The target is a SAM-dependent methyltransferase from Betaproteobacteria, possibly just one domain of it.

Target sequence (residues written without a prefix): MKLSAVPGITAMQADLEGDEWPLAGRMFDGIIVTNYLWRPRLPDVLAMLAPGGVLIYETFMLGNEAYGKPSSPDFLLRPGELREVAQAAGLREIAFEEGYTASPKPAMRQAICAARE

Starting antibody Fv (heavy chain H: and light chain L:, each numbered sequentially): VH: EVKLQESGPGLVAPSQSLSITCTVSGFSLTSYDVNWVRQPPGKGLEWLGMIYATGSTNYNSALKSRLSISKDNSKSQVFLKMNSLQTDDTARYYCARAYNSMWEEGILYWGQGTSVTVSS VL: DIELTQSPASLAVSLGQRATISCRASKSVFDDGFNQLFWYQQKPGQPPKLLIYLASNLESGVPDRFWGSGSGTDFTLNIHPVEEEDAATYYCQHYVDPRYTFGAGTKLEIK

All structures here are computed, and every statement about binding rests on a prediction for the interface rather than a measurement.

## Mutant 1

It would seem that H:S31→D + H:S101→Y lowers predicted affinity. In the parent sequence, H:S31 hydrogen-bonds to D74 and, through backbone, to S72, while H:S101 only grazes K69, P70 and F75. The mutant has no reliable pose, but an aspartate beside D74 plausibly brings repulsion, and tyrosine may add crowding.

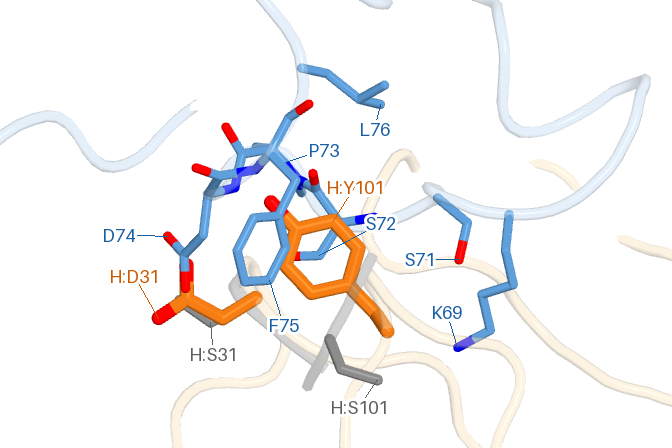
H:S31→D + H:S101→Y laid onto the parent pose near K69, S72, D74 and F75, with old side chains gray, new ones orange and target residues blue. Here and below, any dashes link polar atoms that lie close in one sampled model; the text follows the consensus of the predictions, so the two can differ.

## Mutant 2

With H:E104→N + L:D31→P, the predicted grip on the target loosens. H:E104 in the parent packs against K69 and forms a salt bridge with it, and L:D31 pairs with K105. No trustworthy pose emerges, but both replacements are neutral, so lost charge pairing with the lysines is a likely cost.

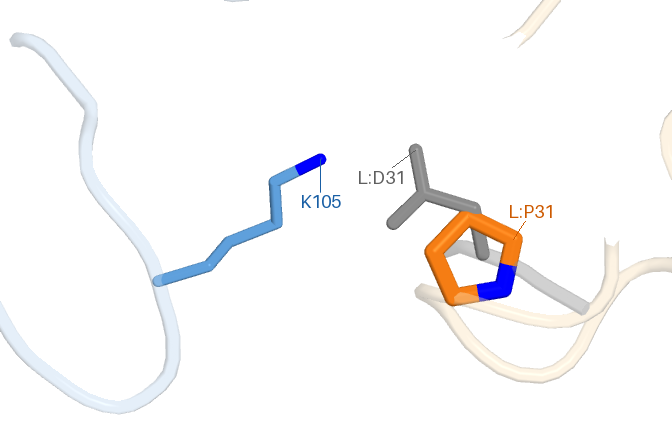
L:D31→P laid onto the parent pose, beside K105.

## Mutant 3

According to the prediction, H:D33→G + H:M102→I binds worse than the parent sequence. H:D33 pairs with K69 and hydrogen-bonds to S71, and H:M102, in CDR-H3, nestles among N35, F60, P70 and F75. Glycine gives up the polar side chain, and branched isoleucine may fit that largely hydrophobic pocket less well than flexible methionine. The model cannot place the mutant with confidence.

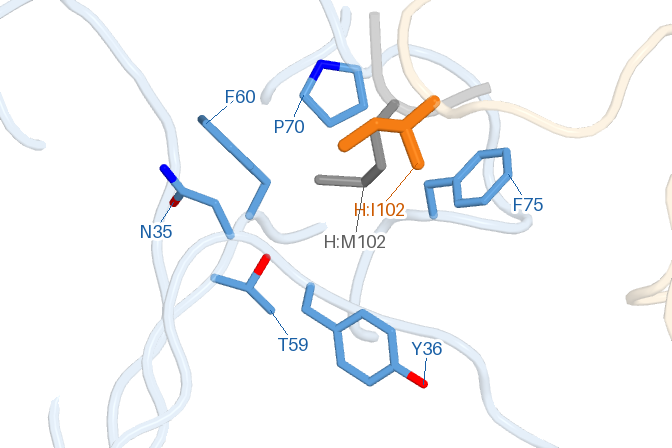
H:M102→I with N35, Y36, F60, P70 and F75.

## Mutant 4

H:S56→L + L:P98→N appears to raise predicted affinity. In CDR-H2, a serine that hardly reaches E65 becomes a leucine resting against E65 and A66. In CDR-L3, a proline with no lasting contact becomes an asparagine that hydrogen-bonds to the backbone of those same residues. Better coverage of this helix presumably outweighs losing the bond from L:R99 to the Y67 backbone. Both mutations join the parent sequence.

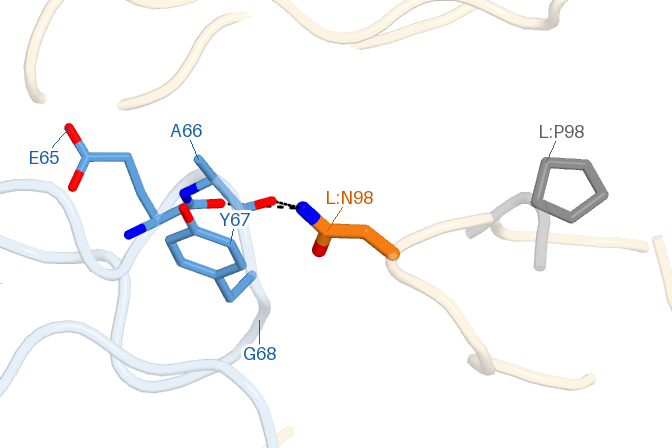
L:P98→N near E65, A66 and Y67, with the old binder laid onto the new pose.

## Mutant 5

The modelled grip of H:M102→F + L:N98→W loosens sharply, and no dependable pose remains. A rigid ring may not fit where methionine lies between F60, P70 and F75, and bulky tryptophan is unlikely to reproduce asparagine's bonds to the E65 and A66 backbone. Either could be responsible.

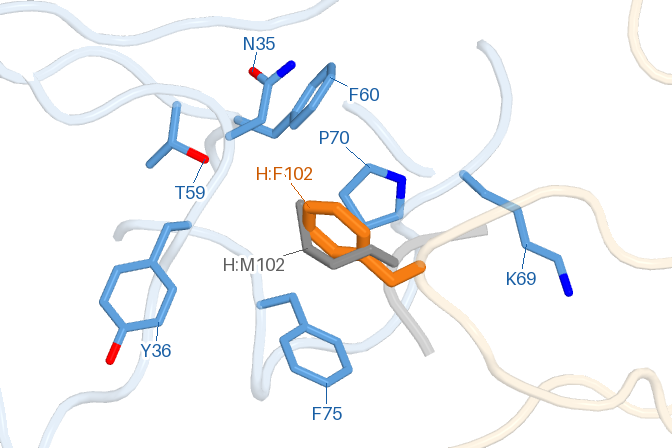
H:M102→F with N35, F60, P70 and F75.

## Mutant 6

H:Y52→F + H:G106→Y is predicted to bind far better than the parent sequence. H:F52 still lies against E65 and S71, though the hydrogen bond to the E65 backbone goes with the hydroxyl. Neither residue at H:106 makes steady contact with the target.

Elsewhere, H:M102 gains Y36, and H:E105 now packs on K69 and hydrogen-bonds to S71, while H:E104 loses its K69 packing and L:N98 its bond to A66. This suggests CDR-H3 settles into a better position, though neither mutation can be credited alone. Both are carried forward.

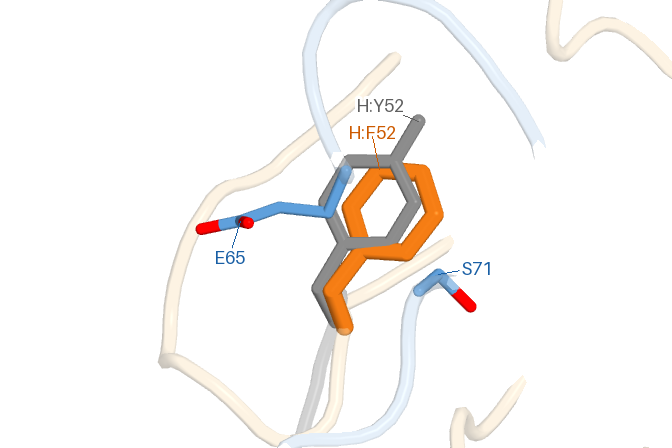
H:Y52→F with E65 and S71.

## Mutant 7

It would seem that H:D33→S + H:M102→W leaves predicted affinity much lower. H:D33's bond to S71 gives way to a faint touch on D74. Tryptophan keeps most of methionine's neighbours, losing L37, but the pose shifts: H:F52 slides from E65 toward P73 and D74, and H:S31 loses its hydrogen bonds. The large ring may fit only by displacing the antibody.

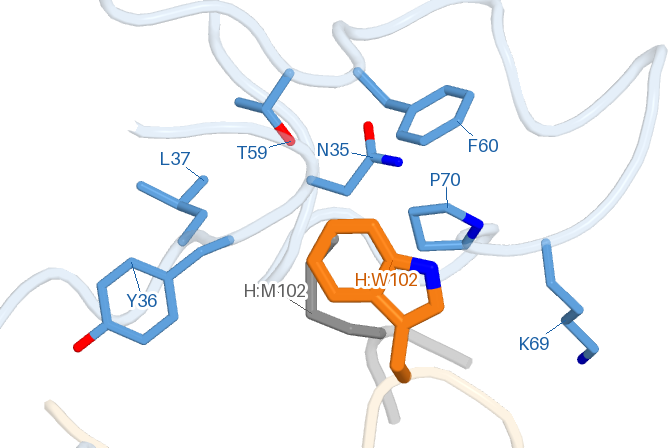
H:M102→W with N35, Y36, L37, F60 and P70.

## Mutant 8

With H:A53→G + L:D32→H, the computed grip weakens greatly. In the parent, H:A53 packs against P73, and L:D32 in CDR-L1 forms salt bridges with K69 and K105. There is no credible pose to inspect, but glycine removes the packing methyl, and histidine cannot supply the negative charge that suits those lysines.

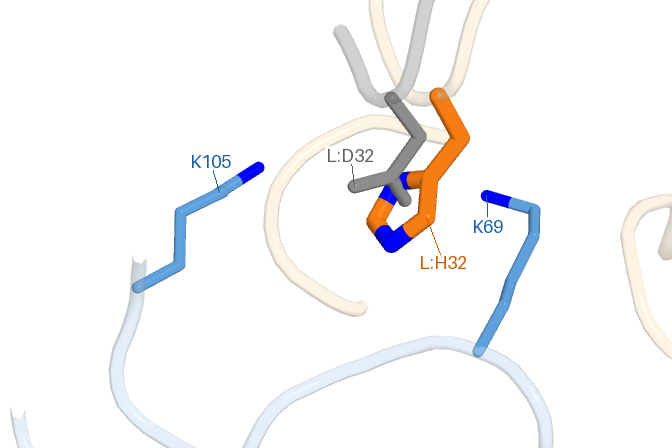
L:D32→H with K69 and K105.

## Mutant 9

According to the prediction, H:S101→Y + H:E104→D binds less well than the parent sequence. Tyrosine turns a marginal contact into packing on E17 and F75 and a hydrogen bond to E17, while the shorter acid at H:104 loses its slight touch on K69. H:W103 and L:Q36 pick up K69, but H:M102 comes away from N35, F60 and P70. The new contacts probably fail to repay the disturbed pocket.

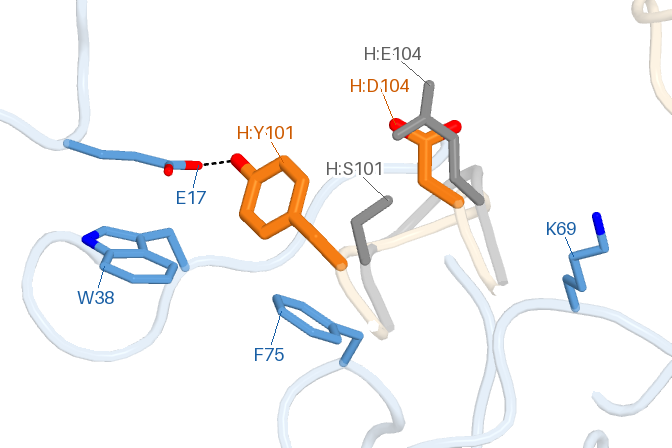
H:S101→Y + H:E104→D with E17, W38, K69 and F75.

## Mutant 10

H:S31→A + L:D32→T appears to cut predicted affinity substantially. Alanine loses the hydrogen bonds to S72 and D74, and threonine merely brushes K69, giving up the salt bridges to it and K105. L:D31 and L:Y95 form new bonds to K69, and H:W103 reaches Y36, apparently without making up for those polar losses.

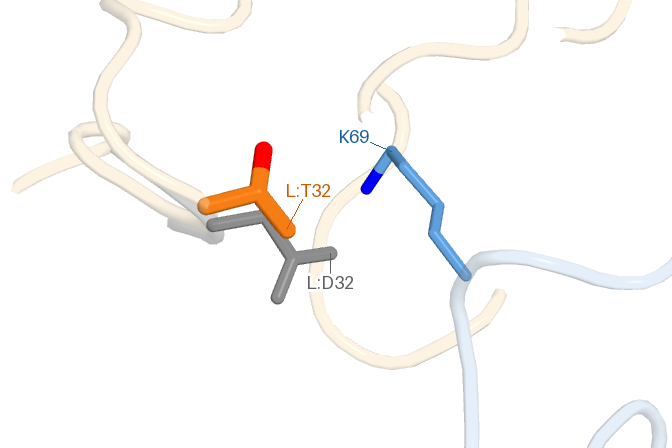
L:D32→T beside K69, with the old binder laid onto the new pose.

## Mutant 11

The predicted grip of H:S31→Q + H:T54→N is far looser, with no convincing pose. H:T54 in the parent hydrogen-bonds to E65 and packs against E65 and P73, while H:S31 bonds to S72 and D74. Both replacements are still polar, which suggests that length and shape matter here too.

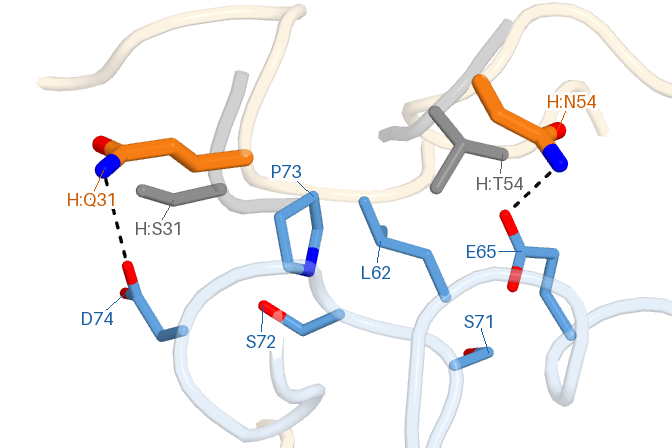
H:S31→Q + H:T54→N with E65, S72, P73 and D74.

## Mutant 12

H:L56→T + L:F34→D is predicted to bind about as well as the parent sequence, which stays unchanged. Threonine keeps the packing on E65 and trades contact with A66 for a hydrogen bond to E65, perhaps an even exchange. L:34 has no steady target contact before or after, and H:W103 gains packing on Y36.

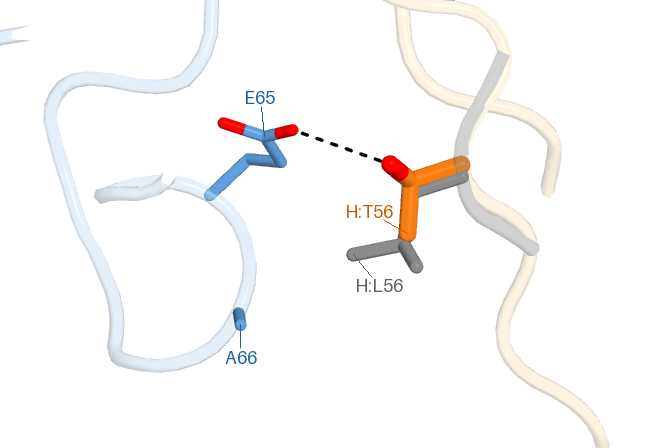
H:L56→T with E65 and A66.

## Mutant 13

It would seem that H:L56→I + L:Y95→R leaves predicted affinity far lower. Isoleucine holds E65 but loses A66, without threonine's compensating hydrogen bond. Arginine replaces a tyrosine that only skims K69 and puts a positive charge next to that lysine. Repulsion is a likely contributor, even though L:Q36 gains a bond to K69.

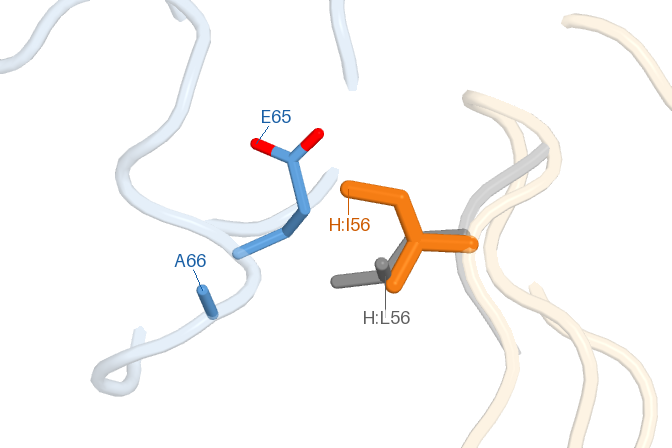
H:L56→I with E65 and A66.

## Mutant 14

With H:L56→I + H:S101→A, the modelled grip loosens markedly. Isoleucine again misses A66, and alanine retains only a light touch on F75. H:W103 gains N35 and F60, but H:M102 loses Y36, and H:E105 and L:D32 stop packing on K69. Isoleucine is suspect after two poor showings, though the small local changes don't clearly explain so large a drop.

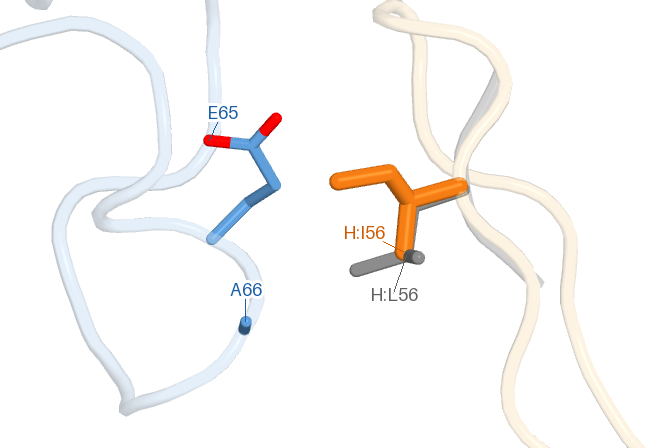
H:L56→I beside E65 and A66.

## Mutant 15

According to the prediction, H:N100→Q + L:F34→D binds better than the parent sequence. H:N100 only skirts S71, S72 and F75, whereas the longer glutamine hydrogen-bonds to S71. L:D34 still has no steady target contact, but H:W103 gains Y36 and L:Q36 bonds to K69. Glutamine's reach is an appealing explanation, since L:F34→D brings no net gain in mutant 12, but it has a different partner there and may contribute here. The parent sequence takes on both mutations.

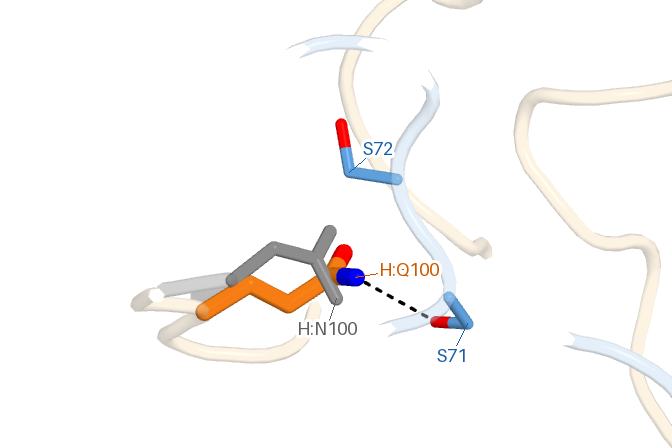
H:N100→Q with S71 and S72.

## Mutant 16

H:D33→Y + H:W103→H appears to leave predicted affinity about where it is, so the parent sequence stays. Tyrosine loses the hydrogen bond to S71. Histidine packs on N35, replacing tryptophan's bond to the N35 backbone and its packing on Y36. H:E105 gains a bond to the S71 backbone, which may compensate. Neither original side chain looks indispensable.

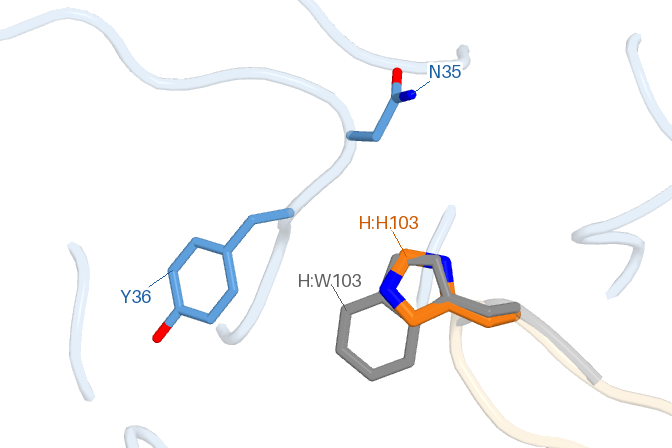
H:W103→H with N35 and Y36.

## Mutant 17

The computed grip of H:S31→R + H:E105→K loosens. Arginine keeps the backbone bond to S72 and adds packing and a salt bridge with D74, while H:K105 preserves glutamate's contacts with K69 and S71. However, H:T54 loses P73 and H:W103 loses Y36. Those losses, and a charge reversal beside K69, may outweigh the new salt bridge.

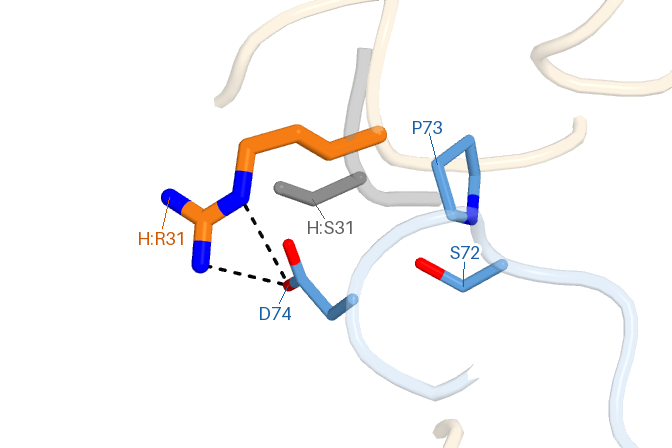
H:S31→R with S72, P73 and D74.

## What the target wants

The best design is mutant 15, which carries H:Y52→F + H:S56→L + H:N100→Q + H:G106→Y + L:F34→D + L:P98→N. It has a confidently modelled interface and is predicted to bind far better than the starting antibody.

Final sequence: VH: EVKLQESGPGLVAPSQSLSITCTVSGFSLTSYDVNWVRQPPGKGLEWLGMIFATGLTNYNSALKSRLSISKDNSKSQVFLKMNSLQTDDTARYYCARAYQSMWEEYILYWGQGTSVTVSS VL: DIELTQSPASLAVSLGQRATISCRASKSVFDDGDNQLFWYQQKPGQPPKLLIYLASNLESGVPDRFWGSGSGTDFTLNIHPVEEEDAATYYCQHYVDNRYTFGAGTKLEIK

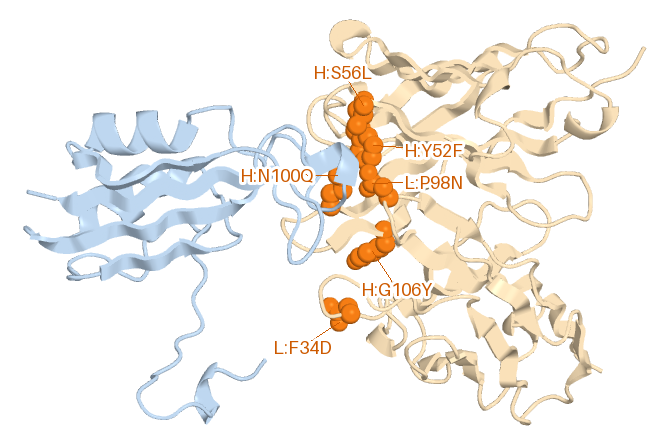
The whole final complex, with the target pale blue, the binder pale orange and side chains that differ from the start as orange spheres.

Since the mutations come in pairs, individual preferences are inferences. The predictions favor flexible methionine at H:102, in the pocket formed by N35, Y36, F60, P70 and F75. Around K69 and K105 they favor acids at L:31, L:32 and H:105, supported by L:Q36 and L:Y95.

Along S71 to D74, they favor a small hydrogen-bonding serine at H:31, glutamine's reach at H:100, and compact H:A53 and H:T54 against P73. At E65 and A66, they favor phenylalanine at H:52, leucine or threonine at H:56, and asparagine at L:98 to bond with the backbone. H:Y106 and L:D34 accompany gains without steady target contact, while H:33 and H:103 allow some variation.

The predictions argue against branched or aromatic residues at H:102, isoleucine at H:56, replacing H:S31 or H:S101, removing the CDR-L1 acids, and placing positive charge beside K69. Above all, they favor new contacts that leave the methionine pocket and the lysine pairings intact.